Minibinder design against a bacterial phosphoesterase

The target is a bacterial phosphoesterase, possibly a single domain of it: MLLGIISDTHLGPPIGAGLPDWIGEAFAGVDLILHAGDIESDGLLLELEAIAPVQAVRGNCDVDLPALPITRAIPVPGYGLILMAHRPDDALRSLMTGVRGIIHGHTHRAEFRTHTTPWVLNPGSPTKPRGGGKPSVALLTVIGEEVQAAFRFRPGSADE

The starting binder is: LPTLASLRRQVAELRRLVESGASDNEIFSKLTEIFNTYDNLEALYRQLSPEDKRVIKEQVKRFFGDIDDDDDLFAPPQ

Backbone model:
Amino acid sequence: MLLGIISDTHLGPPIGAGLPDWIGEAFAGVDLILHAGDIESDGLLLELEAIAPVQAVRGNCDVDLPALPITRAIPVPGYGLILMAHRPDDALRSLMTGVRGIIHGHTHRAEFRTHTTPWVLNPGSPTKPRGGGKPSVALLTVIGEEVQAAFRFRPGSADE
Amino acid sequence: LPTLASLRRQVAELRRLVESGASDNEIFSKLTEIFNTYDNLEALYRQLSPEDKRVIKEQVKRFFGDIDDDDDLFAPPQ
């Protein structure tokens, strides 16, 4: 199972010009897209849906998307649950038995921490990276009991 | 009933685990327990000493990465 992981896009309306090409390219062939919040536009969600089914959570800036849940538990067949929440405090409050990994946003920092069970993944921000990072999304591959994450960066940012 | 005294004891236990070199999983489990025990955690947290607040913030940062210095540990009130 191949998952596209994105967060902190901060792309308000109107995003009729479309999802940046490099993100569409990075997510080509994924089975599911997870958006960890700070979306700001339902137009962005519609464009991601053209690539694959989308599940999203509400971030701090998503005042116009009140139907989004604060947390989601995503079942991955043969693996377990992935908990998604925008903020670390919401993830910690919502942690439950069977969670194998946590996906979050908020900090705009691309990090994959595997020293705990559950593991913790932040895809960073494709538009507003922090901490000297590059604009990023993540791919998560789950095969049996194994999980691997790979970051994808906006072209040209590699020189920075 | 969860109280400030109860939270202070849990923070002291978290500190003890860190200082004794407990595993990342043990420390993460205690941190999760703190966040899961108190319905009014934010209100109790605001009454903690700066030292006790720092213990919690440092462990959140350890597992979830740096947060903005100006960011509250908790979501804004709804």
């Amino acid at each position: 199972m191949l998952l596209g992981i994105i967060s902190d896009t901060h792309l308000g309306p109107p995003i009729g010009a479309g999802l940046p090409d490099w993100i569409g390219e990075a997510f080509a062939g994924v089975d599911l897209i997870l958006h960890a919040g700070d979306i700001e536009s339902d137009g962005l969600l519609l464009e991601l849906e053209a690539i694959a089914p989308v599940q999203a959570v509400r971030g701090n800036c998503d005042v116009d998307l009140p139907a989004l849940p604060i947390t989601r538990a995503i079942p991955v067949p043969g693996y377990g649950l992935i908990l998604m929440a925008h903020r670390p405090d919401d993830a910690l409050r919502s942690l439950m038995t069977g969670v194998r990994g946590i996906i979050h946003g908020h900090t705009h920092r691309a990090e994959f921490r595997t020293h705990t069970t559950p593991w913790v993944l932040n895809p960073g921000s494709p538009t507003k990276p922090r901490g000297g990072g590059k604009p990023s999304v993540a791919l998560l591959t789950v095969i049996g009991e194994e999980v691997q994450a790979a970051f994808r960066f906006r072209p040209g940012s590699a020189d920075e | 009933l969860p109280t400030l005294a109860s939270l202070r004891r849990q923070v002291a236990e978290l500190r003890r685990l860190v200082e004794s070199g407990a595993s990342d999983n043990e420390i993460f489990s205690k941190l999760t327990e703190i966040f899961n025990t108190y319905d009014n955690l934010e209100a109790l947290y605001r009454q903690l000493s700066p030292e006790d607040k720092r213990v919690i913030k440092e462990q959140v940062k350890r597992f979830f990465g740096d947060i903005d210095d100006d960011d509250d540990l908790f979501a804004p009130p709804q």

All structures and changes in binding described here are computed, not measured.

The first candidate is G65S, at a binder loop glycine that only grazes the target's Glu111 and Arg113. Introduced into the binder, it gives a predicted affinity that is severely compromised, so the starting design remains the incumbent, the best so far. The serine hydrogen-bonds to the target's Thr107, Glu111, Asn122 and Arg109 backbone. These gains do not explain the loss; the loop may need a backbone shape that only glycine adopts easily.

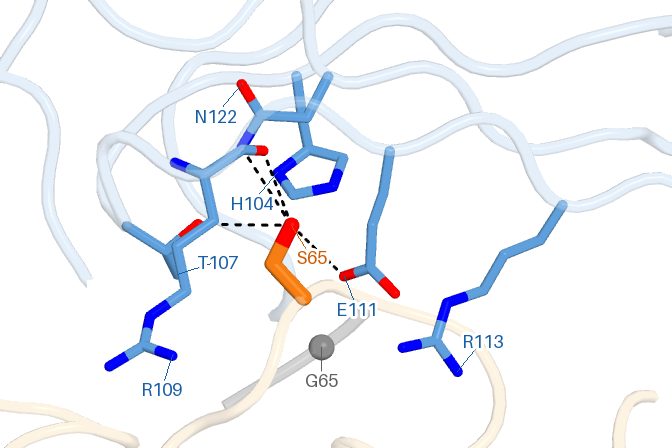
G65S near the target's Thr107, Arg109, Glu111 and Asn122, with the old residue gray, the new one orange and the target's residues blue. Only one of the repeated predictions is pictured each time, with dashes for its possible hydrogen bonds; the text follows the consensus of the predictions, so the two can differ.

F63L replaces a ring in binder helix 4 that rests against the target's Thr116. When it is modeled, the complex is destabilized. Leucine makes only glancing contacts, and although other binder residues gain some, Leu31 loses the target's Leu92. A flat ring probably covers this surface better.

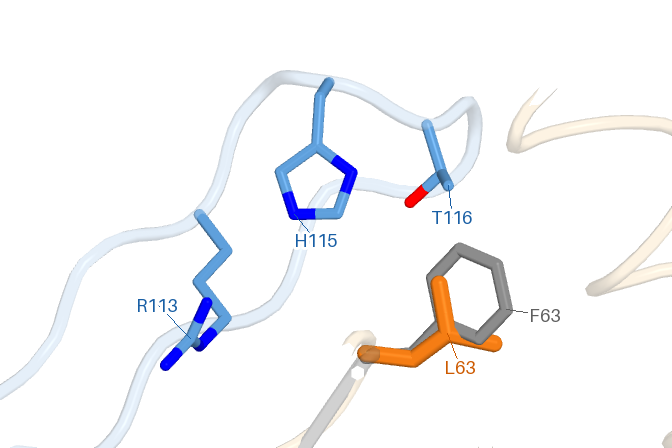
F63L beside the target's Arg113, His115 and Thr116.

D68E lengthens a binder loop residue that has no lasting target contact. The prediction is that it leaves binding essentially unchanged, and it is not kept. Glutamate forms a salt bridge with the target's Arg130, but exposed charge pairs often gain little over contact with water.

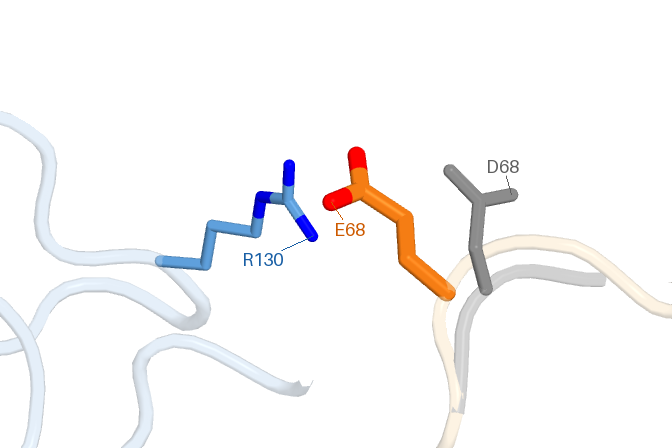
D68E with the target's Arg130.

The next candidate combines D24Q, T32I and I67T. The binder's Asp24 brushes the target's His115 and Thr116, Thr32 lies against Leu95, and Ile67 skims Thr107. Together they give a predicted affinity that is conserved, and the incumbent stays. Ile32 keeps the Leu95 contact. The binder's loop gains a hold on the target's Arg109 and Arg130 while its Phe28 loses Leu92 and Leu95, changes that may cancel.

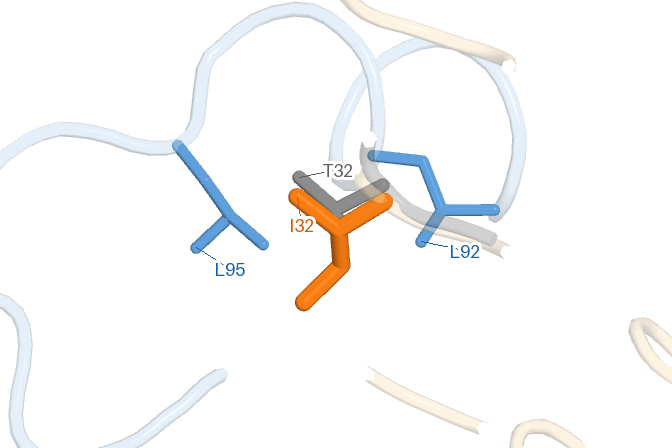
T32I beside the target's Leu92 and Leu95.

F64Y adds a hydroxyl to a binder ring nestled among the target's Pro88, Leu92, Ile102, His104 and Val120. When it is modeled, the complex is strongly destabilized. No reliable binding arrangement emerges, which suggests that this largely nonpolar pocket has neither room nor a partner for the hydroxyl.

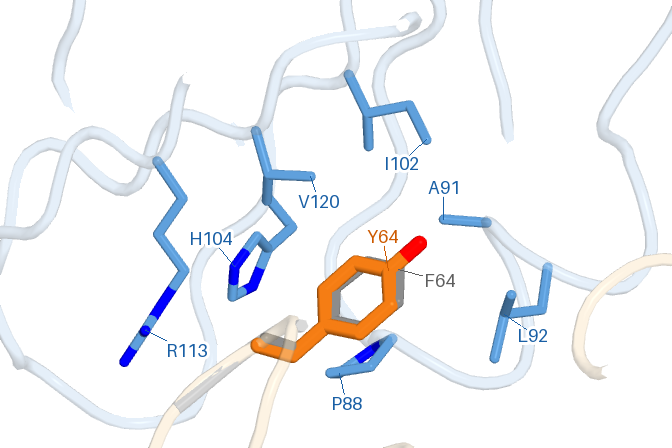
F64Y among the target's Pro88, Leu92, Ile102, His104 and Val120.

D66P changes a binder loop residue in slight contact with the target's Thr107 and Arg109. The expectation is that it leaves binding about the same, and it is not adopted. Proline settles against Arg109, so the loop seems to accept a rigid, uncharged residue here.

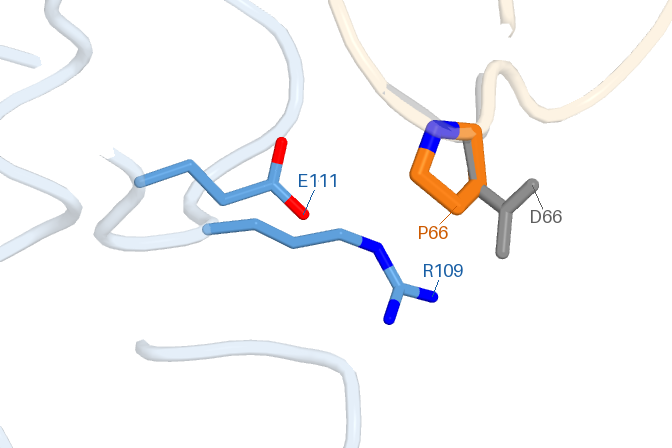
D66P near the target's Arg109 and Glu111.

D72T alters a binder loop residue at the edge of the target's Arg87. It gives a computed affinity that is conserved, and the incumbent stands. Thr72 hydrogen-bonds to Arg87 through its backbone, an interaction that needs no particular side chain.

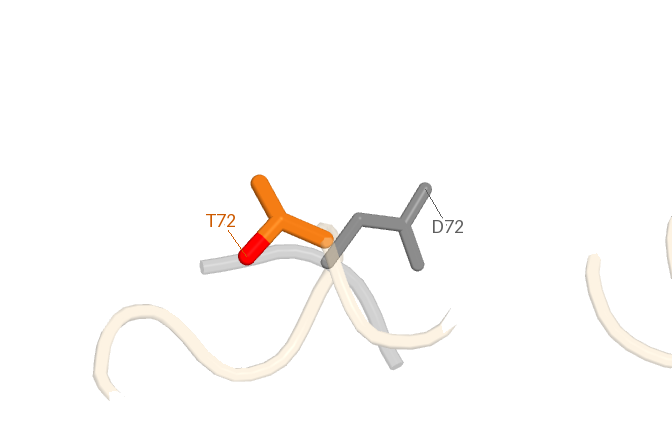
D72T, with no target residue close enough to be drawn.

N25S, F63Y and F74Y come together. The binder's Asn25 hydrogen-bonds to the target's Thr117 backbone, Phe63 covers Thr116, and Phe74 lies on Asp89 while its backbone bonds to Arg87. When the set is modeled, the complex is greatly destabilized. Tyr63 lies against His115 and Thr116, but Ser25 loses its target contact and Tyr74 loses the Arg87 bond. The binder's Phe28 and Asn36 also give up contacts. The lost hydrogen bonds may matter, though no one mutation can be blamed.

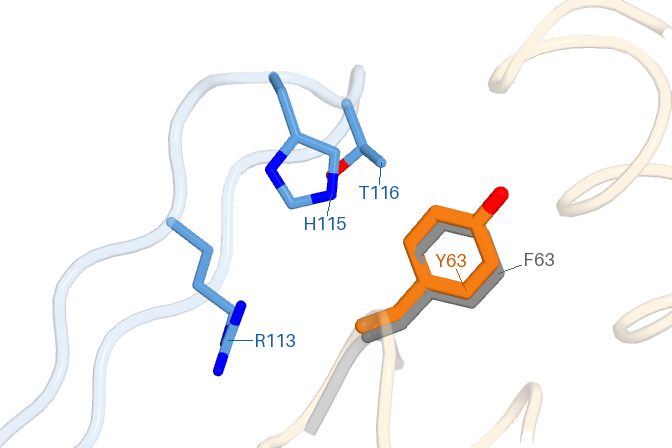
F63Y beside the target's Arg113, His115 and Thr116.

Another candidate joins T32F, Y38Q and K61W. The binder's Thr32 meets the target's Leu95, Tyr38 has no stable contact, and Lys61 only grazes Arg113. The prediction is that the combination weakens binding sharply. The contacts hardly change and offer no explanation. Added bulk or a disturbed binder fold could be responsible.

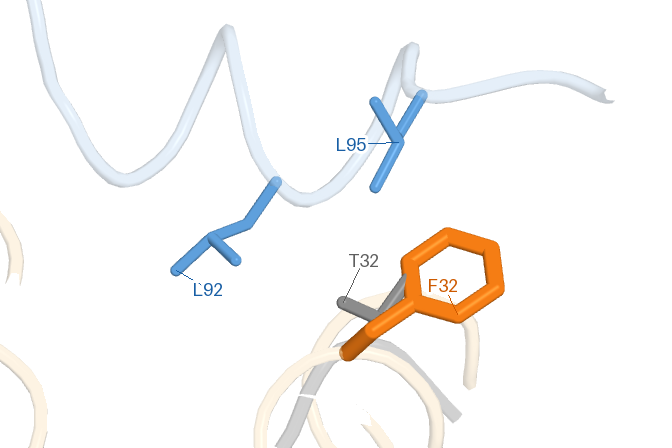
T32F beside the target's Leu92 and Leu95.

F64K puts lysine in place of the binder ring that fills the pocket around the target's Ile102 and Val120. It gives a predicted affinity that is badly compromised. The binder cannot be placed with confidence, plausibly because burying a charge among nonpolar residues is costly.

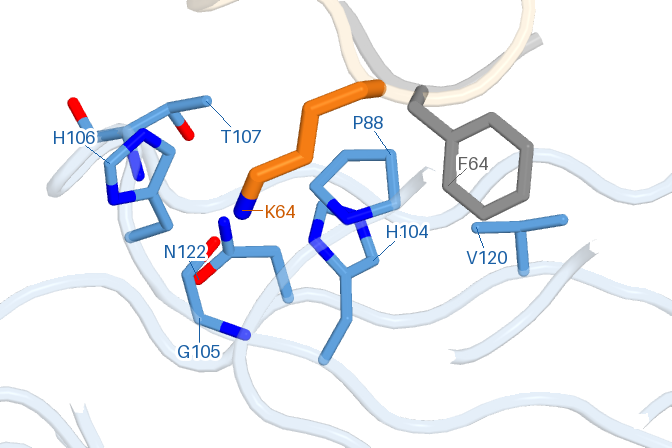
F64K, laid onto the earlier design's pose, near the target's Pro88, His104, Thr107 and Val120.

F64L tries an aliphatic side chain in the same target pocket. When it is modeled, the complex is heavily destabilized. Again there is no dependable placement. Taken with tyrosine and lysine, this suggests that the pocket needs phenylalanine's size and shape as well as its nonpolar character.

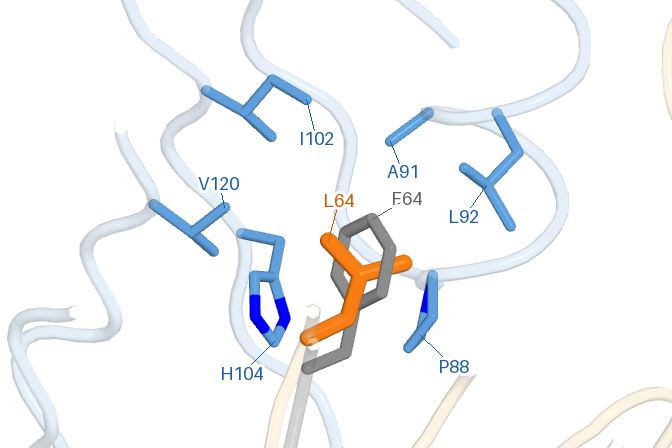
F64L among the target's Pro88, Leu92, Ile102, His104 and Val120.

F35A, G65N and A75W are tried together. The binder's Phe35 spans the target's Asp89, Leu92 and Arg93, Gly65 lightly meets Glu111 and Arg113, and Ala75 skims Arg87. The expectation is that they weaken binding drastically. The complex is too uncertain to read contacts from. Losing the Phe35 ring and replacing Gly65 are both plausible causes, but they are not separated here.

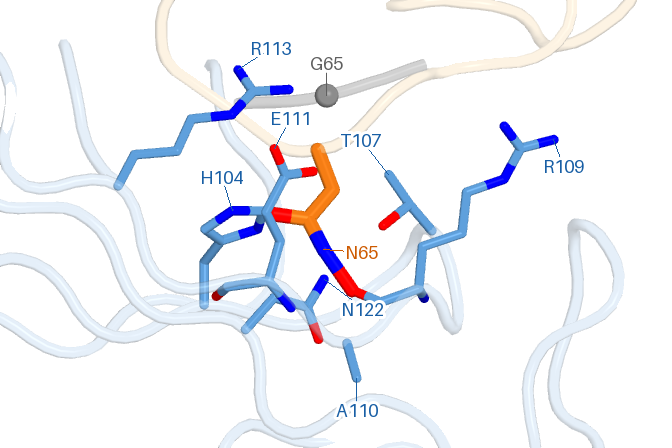
G65N near the target's Thr107, Arg109, Glu111 and Arg113.

The next candidate carries T32V, D66P and I67M. The binder's Thr32 rests on the target's Leu95, while Asp66 and Ile67 sit loosely by Thr107, with Asp66 also near Arg109. The set gives a predicted affinity that is improved, and it becomes the incumbent. Val32 keeps Leu95, Pro66 lies against Arg109, Met67 reaches Thr107, and the binder's Asp71 gains a salt bridge with Arg130. Valine plausibly suits a leucine neighbor better than polar threonine, and methionine may fit the loop more snugly. Since D66P alone is neutral, the gain probably involves one or both of the others.

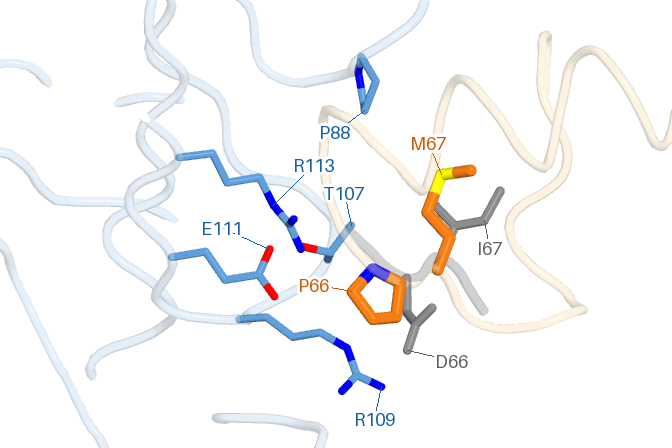
D66P and I67M near the target's Thr107, Arg109, Glu111 and Arg113.

R62K changes a binder residue that, in this incumbent, only brushes the target's Arg113 and His115. When it is modeled, the complex is largely unaffected, so arginine stays. The Lys62 backbone bonds to Arg113, and the binder's Ala75 meets Arg87 while its Asp71 loses the Arg130 salt bridge. Either positive side chain appears to serve.

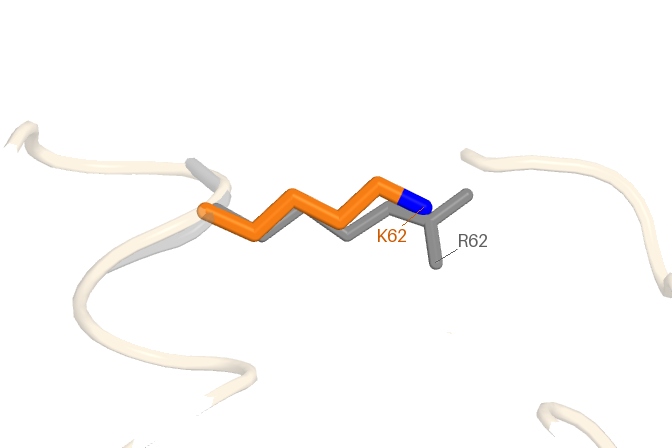
R62K, with no target residue near enough to be shown.

N36E alters a residue in binder helix 2 that lies against the target's Arg93 and hydrogen-bonds to the Leu95 backbone. The prediction is that it leaves binding much as it is, and it is not kept. Glutamate only skims this stretch of the target, and the binder's Asp71 again loses its salt bridge. Neither lost interaction seems essential.

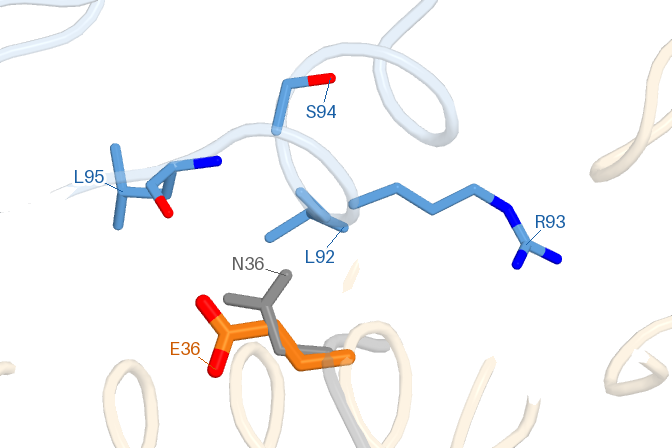
N36E beside the target's Leu92, Arg93, Ser94 and Leu95.

N36Q replaces the same asparagine, by the target's Arg93 and Leu95, with a longer amide. It gives a predicted affinity that is improved, and the incumbent now carries it along with T32V, D66P and I67M. Glutamine hydrogen-bonds to the backbone of Leu92, Arg93 and Leu95, and the binder's Leu73 gains a backbone bond to Arg87. The amide can donate to carbonyls left exposed at the end of the target's helix. That likely explains the gain, since asparagine has less reach and glutamate cannot donate.

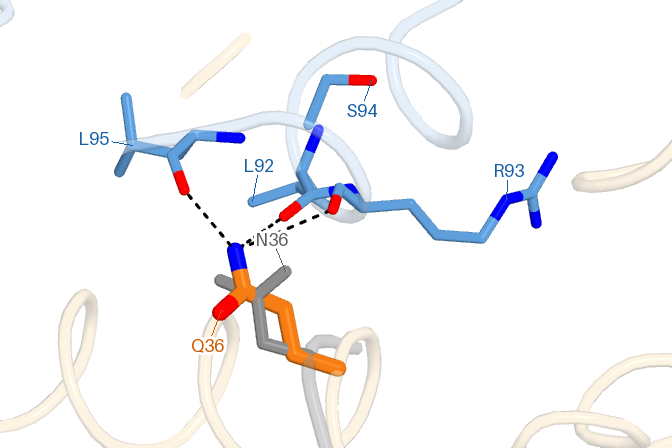
N36Q beside the target's Leu92, Arg93, Ser94 and Leu95.

F35I, Q36D and F63Q are combined. The binder's Phe35 covers the target's Asp89, Leu92 and Arg93, Gln36 bonds to the nearby backbone, and Phe63 lies on His115 and Thr116. When they are modeled, the complex is severely destabilized, and the incumbent stays. Ile35 loses Asp89, Asp36 has no lasting contact, and Gln63 trades packing for a hydrogen bond to Thr116. Neighboring contacts also shift. Removing aromatic packing and the amide's bonds probably adds up, though each mutation's share is unknown.

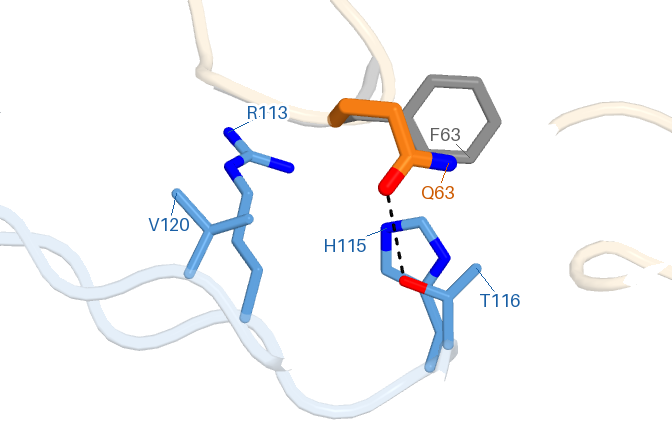
F63Q near the target's Arg113, His115, Thr116 and Val120.

The best design overall carries T32V, N36Q, D66P and I67M, and is predicted to bind better than the start, with a confidently modeled interface: LPTLASLRRQVAELRRLVESGASDNEIFSKLVEIFQTYDNLEALYRQLSPEDKRVIKEQVKRFFGPMDDDDDLFAPPQ

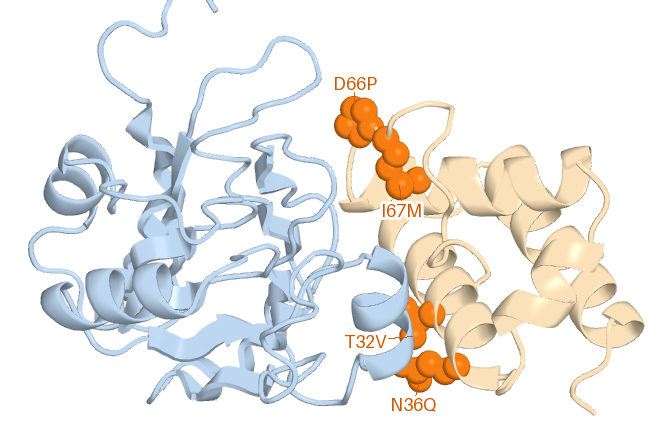
The whole final complex, with the target pale blue, the binder pale orange and the side chains that differ from the start as orange spheres.

For this target, the predictions favor a nonpolar core built on the binder's Phe64, in the pocket formed by the target's Pro88, Ala91, Leu92, Ile102, His104 and Val120. Phenylalanine is also preferred over leucine at binder position 63, against His115 and Thr116, and glycine is favored at 65. The binder's Phe28, Leu31, Val32 and Phe35 cover the target's patch around Leu92 and Leu95, although their individual contributions are not isolated.

At the rim, the predictions favor glutamine at binder position 36, a long, neutral donor for the target's backbone. The best design also holds the target's His115 and Thr117 through Asp24 and Asn25, Arg109 through Pro66 and Asp68, and Arg87 through the backbone of binder residues 72 to 74. Binder positions 62, 66, 68 and 72 tolerate the substitutions tried. The predictions argue against replacing Phe64 or Gly65, shrinking the ring at 63, or counting on salt bridges to the target's Arg130, which come and go with little effect.